# Side-chain swaps in a minibinder against C. elegans EPAC-1

The target is Rap guanine nucleotide exchange factor 1 (epac-1) from Caenorhabditis elegans, and the sequence used may cover just one domain of it. The site is mostly helical and spans two stretches of the chain, one rich in acidic residues and the other carrying a pair of leucines beside an arginine.

Target sequence: CGYSVMAGKAEKILEYVLETRIDALGDDISELDVFVEDFILTHDAFMPDNTVCNFLKSYYFRTPYRATRDSITDSCTEEVRCKRRVVQFVYVWCSLLRVNFFLNPVTNSFVEELFCHVIDDRKRLGGMEDILTRIGSIR

Starting minibinder, 105 residues: DPELWELWKLWRKARQYLGKGQPDRALDVLEEALSIDPDYAYVWDFMGYVYRRKGRLEKAAEHFEEAVELAPDKEVYLEYLARVYEELGRKEEAEKLYRRARELK

Predicted complex (target, then binder):
């Protein structure tokens, strides 16, 4: 049906945002570009909040296979980068929606779930402290 | 809080209209939200965003200005207003607002 096709296209758009626009943003939300802003403010028309959260959870847990890079450090760095992208996206999402983000039980619940995952991952992954600080500031 | 929940539902409806390319319907719904709470800064800010999407930059500025007046310590509202001021060619006013936003971080 039309929703299945739109969900596939929406997931590709969100993946693009995570890998291109969120990576470029850094810590300064004042430089948020119009593309990310438009996606966050309008996505519910074509990608419901729970679908966004499910995709973000899937992306957070990616363990990119980088066998073509012969460095274990590169593999751990890419795993942490996926997690950083998701937490940064949620930070931007919350910053733009403010109280409306937390009134929504889907997104509010997702932040709690994501926080727990970051805590767990800190036990086995280096480089998670900035991510933990960021997700904690959302809570 | 049933009033905040009603405002949230109206905001979500407006957001959906905007995502469907129906900004005038989005504004109608946001006017309904203002009739419930004219002091809820986020509604003013979102109306500013809708007007900016329509290319109505001076209208956008007016609504962003109201949001900043209602919540002067919210850096995101300052940044939205600053960006519209830049688009209007009011660069000194925009820079002043960007500085205020950086100070709040």
């Amino acid at each position: 049906c039309g929703y299945s096709v739109m969900a596939g296209k929406a997931e590709k758009i969100l993946e693009y945002v995570l890998e291109t626009r969120i990576d470029a943003l850094g810590d300064d939300i004042s430089e948020l570009d119009v593309f990310v802003e438009d996606f966050i403010l309008t996505h519910d028309a074509f990608m419901p909040d729970n679908t966004v959260c499910n995709f973000l959870k899937s992306y957070y847990f990616r363990t990119p296979y980088r066998a073509t890079r012969d460095s274990i450090t590169d593999s751990c760095t890419e795993e942490v980068r996926c997690k950083r992208r998701v937490v940064q996206f949620v930070y931007v999402w919350c910053s733009l929606l403010r109280v409306n983000f937390f009134l929504n039980p889907v997104t509010n619940s997702f932040v709690e779930e994501l926080f727990c995952h970051v805590i767990d991952d800190r036990k086995r992954l280096g480089g998670m402290e900035d991510i933990l600080t960021r997700i904690g500031s959302i809570r | 809080d049933p009033e905040l929940w009603e405002l949230w539902k109206l905001w979500r409806k407006a957001r959906q209209y905007l995502g469907k390319g129906q900004p005038d319907r989005a504004l109608d719904v946001l006017e309904e939200a203002l009739s419930i709470d004219p002091d809820y800064a986020y509604v003013w800010d979102f109306m500013g965003y809708v007007y900016r999407r329509k290319g109505r930059l001076e209208k956008a500025a007016e609504h962003f200005e109201e949001a900043v007046e209602l919540a002067p310590d919210k850096e995101v509202y300052l940044e939205y207003l600053a960006r519209v001021y830049e688009e209007l060619g009011r660069k000194e006013e925009a820079e002043k607002l960007y500085r205020r936003a950086r100070e709040l971080k």

The two stretches run from target D28 to D49 and from target W93 to N104. The binder faces them with helices 1, 3 and 5 and nearby loops. All structures and binding outcomes here are computed rather than measured. Each trial makes one or more swaps in the binder and is compared with the parent sequence, meaning the best design up to that point.

Trial 1. K74E is predicted to have no appreciable effect on binding. Binder K74 sits in a loop and lies against target R98, placing two positive charges together. Glutamate keeps the packing and turns that pairing into a salt bridge. Elsewhere, binder Y42 gains contact with target R98, while binder R15 loses its packing against target L41 and its hydrogen bond to target H43. These gains and losses may offset each other. The parent sequence stays as it is.

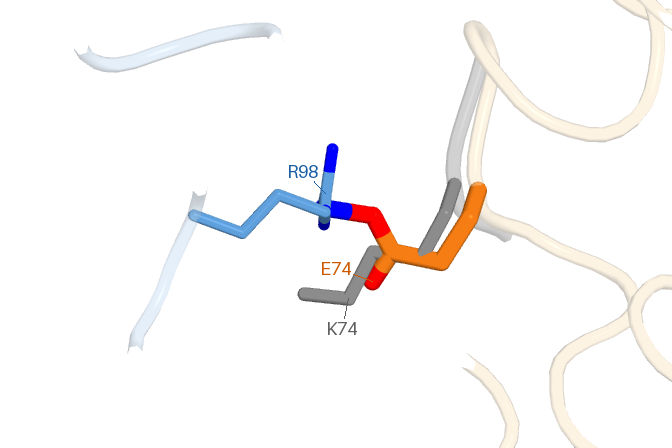
K74E beside target R98, with the old side chain in gray, the new one in orange and the target's residues in blue. Here and below, any dashes link polar atoms that lie close in one sampled model; the description keeps to bonds found in a majority of the models.

Trial 2. K74D is expected to come out far ahead of the parent sequence. Aspartate also replaces the like-charge pairing with a salt bridge to target R98, and binder Y42 again gains contact with that arginine, although binder Y80 loses its hydrogen bond to target E37. Charge reversal alone cannot explain the gain, since glutamate provides it too. The shorter side chain may form the bridge with less disturbance to the rest of the interface. K74D is carried forward.

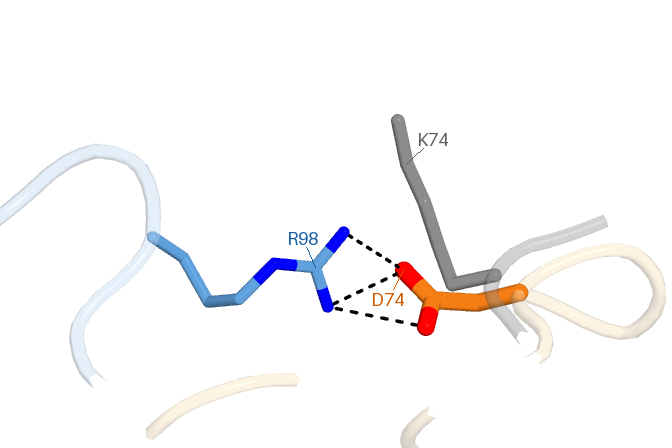
K74D beside target R98.

Trial 3. For Y80S, the computed call is weakened binding relative to the parent sequence. Binder Y80, in helix 5, rests against target E37, whereas serine makes no lasting contact with the target. Removing the ring probably leaves this part of the interface underfilled, despite new contacts from binder Y40 to target V99 and N100. The swap is dropped.

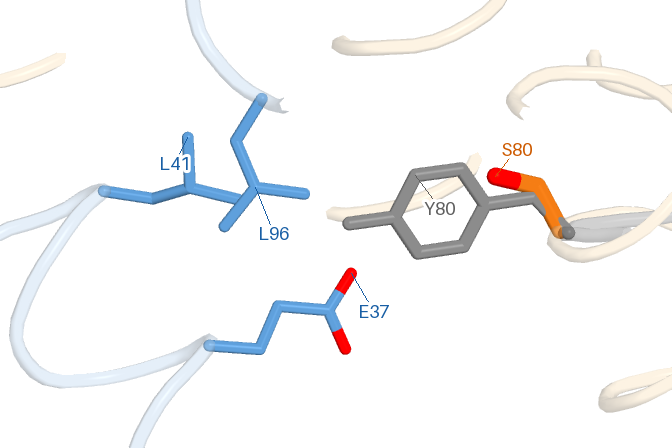
Y80S with target E37, L41 and L96.

Trial 4. W11M yields a binder predicted to grip the target far less firmly than the parent sequence does. Binder W11, in helix 1, lays its broad ring against target L97 and N100. With methionine there, the complex cannot be modelled reliably, so no new contacts are available to explain the loss. W11 is retained.

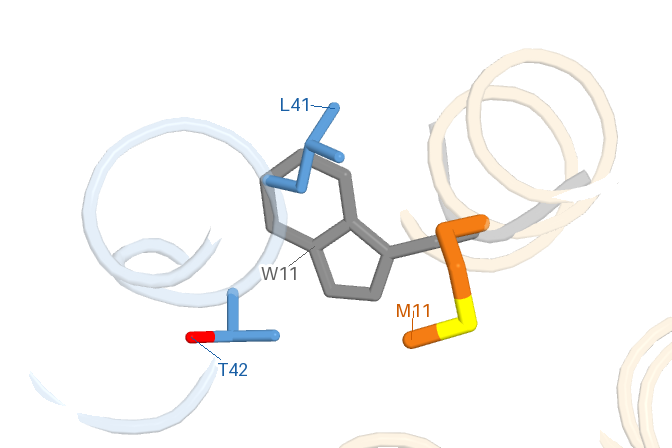
W11M with target L41 and T42, the old binder being overlaid on the new pose.

Trial 5. Y80F improves predicted binding. The swap keeps the aromatic ring and removes only the hydroxyl, which no longer bonds to target E37 in the parent sequence. Where tyrosine leans on that glutamate, phenylalanine meets target I29 and L96. Taken with the serine result, this suggests that the position benefits from a bulky ring, and that a wholly nonpolar one better suits these hydrophobic neighbors. Y80F joins the parent sequence.

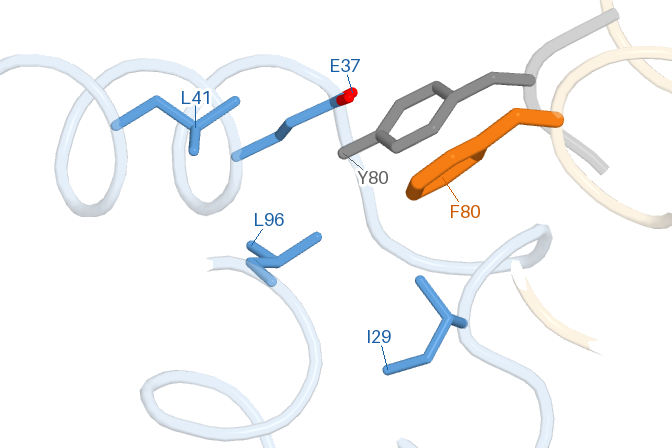
Y80F with target I29, E37, L41 and L96.

Trial 6. V76M is expected to come out level with the parent sequence. Binder V76, in helix 5, touches target R98, and the longer methionine also reaches target I29, S95 and L96. Binder R12 gains a salt bridge to target D49, but binder R52 loses one to target E37, and binder E79 loses a hydrogen bond to the backbone of target I29. The wider packing may be balanced by these losses, and the swap is not kept.

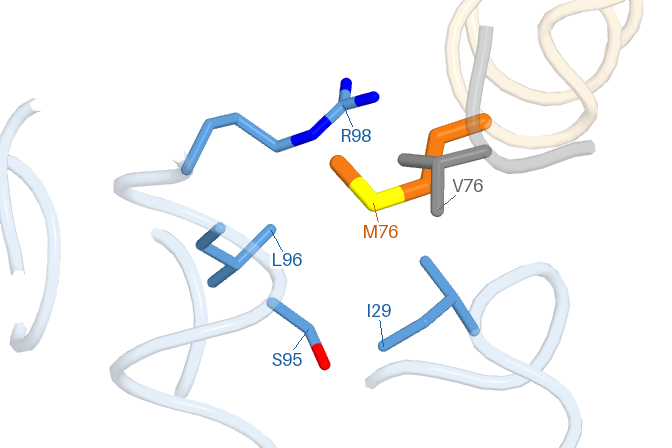
V76M with target I29, S95, L96 and R98.

Trial 7. For V76W, the computed call is essentially unchanged binding. Tryptophan keeps valine's contact with target R98 and spreads across target I29, L32, S95 and L96. Binder R15 gains a salt bridge to target D44 as binder R83 loses one to target E37. As with methionine, covering more of the target brings no net benefit, so valine stays.

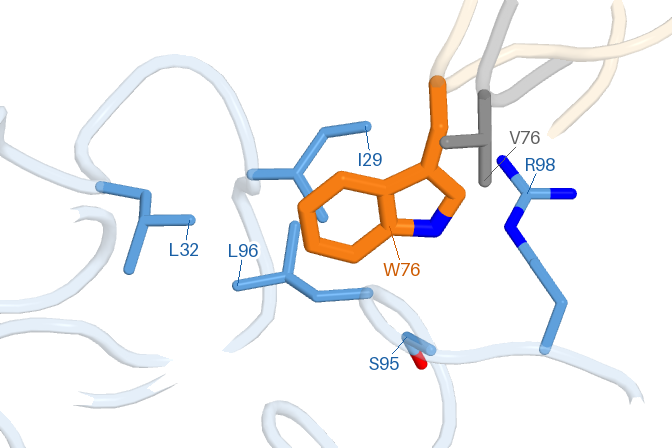
V76W with target I29, L32, S95, L96 and R98.

Trial 8. R15Y+Y98G yields a binder modelled as gripping the target far less firmly than the parent sequence does. Binder R15, in helix 1, hydrogen-bonds to target H43 and to the backbone of target I40 and L41. Tyrosine keeps only the I40 bond, while lying against target L41 and D44. In helix 6, glycine removes the contact of binder Y98 with target S30 and may also destabilize the helix. Binder L18, F46 and Y49 lose contacts with target T42, L41 and D38, respectively. The loss cannot be assigned to either swap alone, and both are dropped.

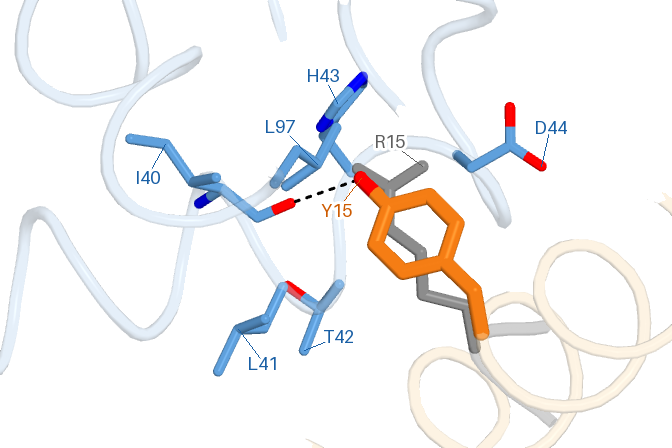
R15Y with target I40, L41, T42, H43, D44 and L97.

Trial 9. D45W+V76L improves predicted binding. Binder D45, in helix 3, has no stable partner on the target, whereas tryptophan there reaches target L41. Leucine at binder position 76 preserves the contact with target R98, and binder Y42 gains packing against target L96. Covering more of these leucines with nonpolar surface is a plausible source of the gain, though the two swaps are not tested separately. Both are carried forward.

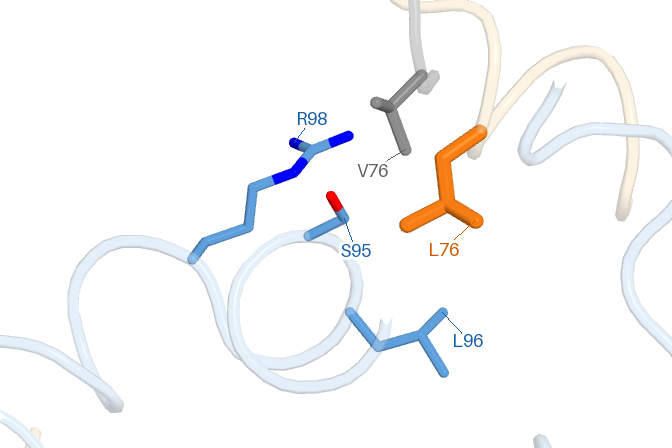
V76L with target S95, L96 and R98.

Trial 10. W8L+Y77Q is expected to fall behind the parent sequence. Binder W8, in helix 1, hydrogen-bonds to the backbone of target N100 and covers target N100, L103 and N104. Leucine reaches only target V99 and N100, and binder L4 also loses touch with target L103. Binder position 77, in helix 5, only grazes target R98 as either tyrosine or glutamine. Reduced coverage of target L103 may be responsible, but an effect of Y77Q cannot be excluded. Neither swap is kept.

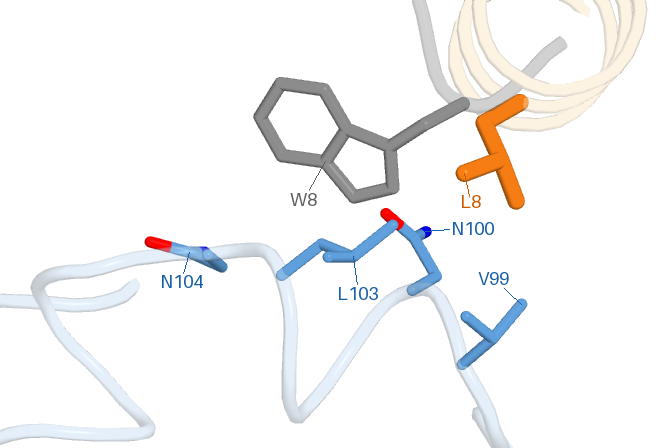
W8L with target V99, N100, L103 and N104.

Trial 11. For R15M, computed binding is about unchanged relative to the parent sequence. Methionine gives up arginine's hydrogen bonds to target I40, L41 and H43 and its packing against target D44 and L97, keeping only nonpolar contact with target L41. Binder R12 picks up target D44 and a salt bridge to target D49, and binder W45 reaches target L96. Either these contacts compensate or the lost bonds contribute little. R15 remains.

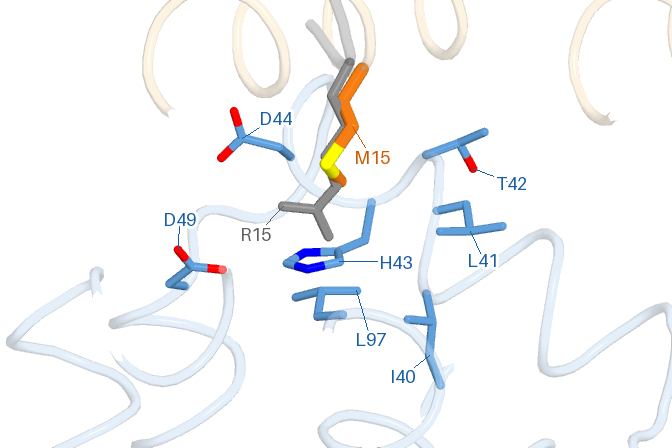
R15M with target I40, L41, T42, H43, D44, D49 and L97.

Trial 12. W8F+E79K yields a binder predicted to grip the target slightly more firmly than the parent sequence does. Phenylalanine lacks tryptophan's hydrogen bond but still covers target N100, L103 and N104. In helix 5, binder E79 simply rests against target S30. Lysine keeps that contact and adds hydrogen bonds to the backbone of target I29, S30 and L32, plus a salt bridge to target E37. A positive charge plausibly suits this acidic stretch, although its share of the small gain is unknown. Both swaps enter the parent sequence.

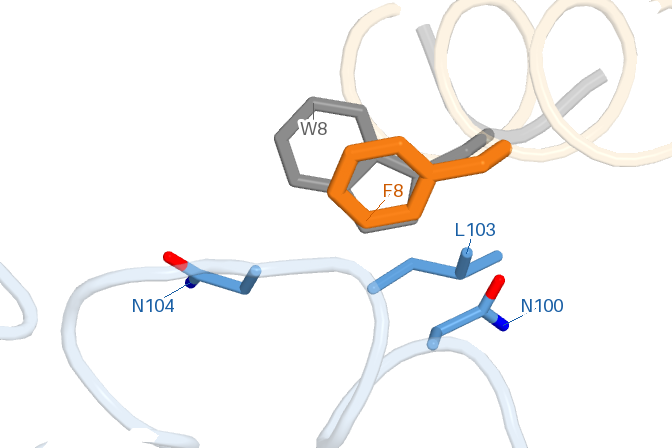
W8F with target N100, L103 and N104.

Trial 13. W5V+W11N has no clear effect on predicted binding. In helix 1, valine loses the contact of binder W5 with target L103, and asparagine only brushes target N100, where binder W11 covers target L97 and N100. Binder R15 loses its hydrogen bonds to target I40, L41 and H43, while binder R12 gains salt bridges to target D44 and D49. The contacts do not explain why replacing W11 is tolerated here when W11M, in an earlier parent sequence, is so costly. Neither swap is adopted.

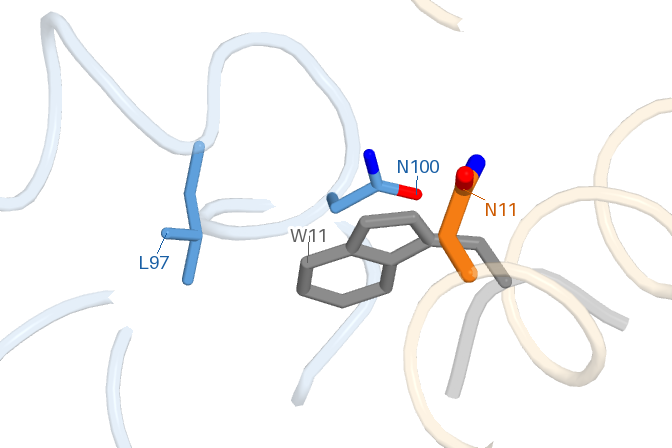
W11N with target L97 and N100.

Trial 14. F8W+Y42V is expected to come out behind the parent sequence. The restored tryptophan touches and hydrogen-bonds to target N100 but lacks phenylalanine's contacts with target L103 and N104, and binder L4 and W5 also part from target L103. Binder Y42, in helix 3, bonds to the backbone of target L96 and lies against target L97 and R98, whereas valine scarcely reaches that arginine. Since earlier parent sequences accommodate W8, the loss of Y42 is the likelier cause, though it is not isolated. Both swaps are dropped.

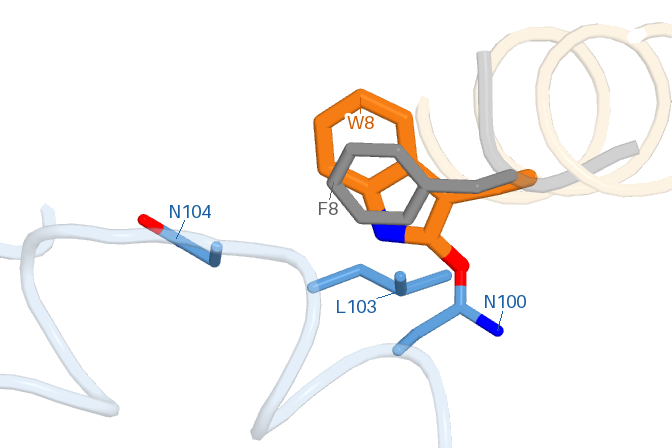
F8W with target N100, L103 and N104.

The best design overall is that of trial 12, which carries W8F+D45W+K74D+V76L+E79K+Y80F. It is predicted to bind far better than the starting minibinder, and its interface is modelled with confidence.

Final sequence: DPELWELFKLWRKARQYLGKGQPDRALDVLEEALSIDPDYAYVWWFMGYVYRRKGRLEKAAEHFEEAVELAPDDELYLKFLARVYEELGRKEEAEKLYRRARELK

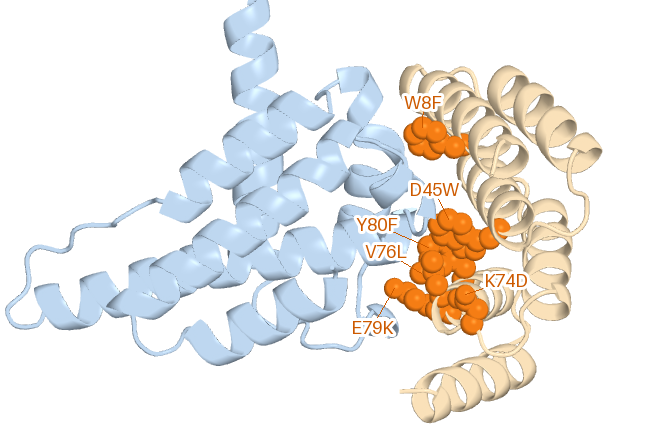
The whole final complex, with the target in pale blue, the binder in pale orange and the side chains that differ from the start as orange spheres.

The predictions favor a binder that matches the target's local charges and covers its exposed leucines with aromatic side chains. The clearest preferences, each shown by a single swap, are aspartate at binder position 74, opposite target R98, and phenylalanine at binder position 80, near target E37 and L96. Glutamate at 74 does not reproduce the benefit, so length appears to matter as well as charge.

Paired swaps give less direct support to an aromatic ring at binder position 8 over target N100 and L103, tyrosine at 42 along target L96 to R98, tryptophan at 45 against target L41, leucine at 76 beside target R98, and lysine at 79 facing target E37. In the final model, binder F46 and Y49 also cover target L41, and binder R83 and K105 pair with target E37 and D28, although no trial varies them. Binder position 15 accepts arginine or methionine about equally.

The predictions disfavor lysine beside target R98, serine at binder position 80 and methionine at 11, where tryptophan is the cautious choice without being indispensable. They also disfavor the combinations that shrink the aromatic side chains at binder positions 8 and 77, at 42 or at 98. Extra bulk at 76, as methionine or tryptophan, adds contacts without improving predicted binding.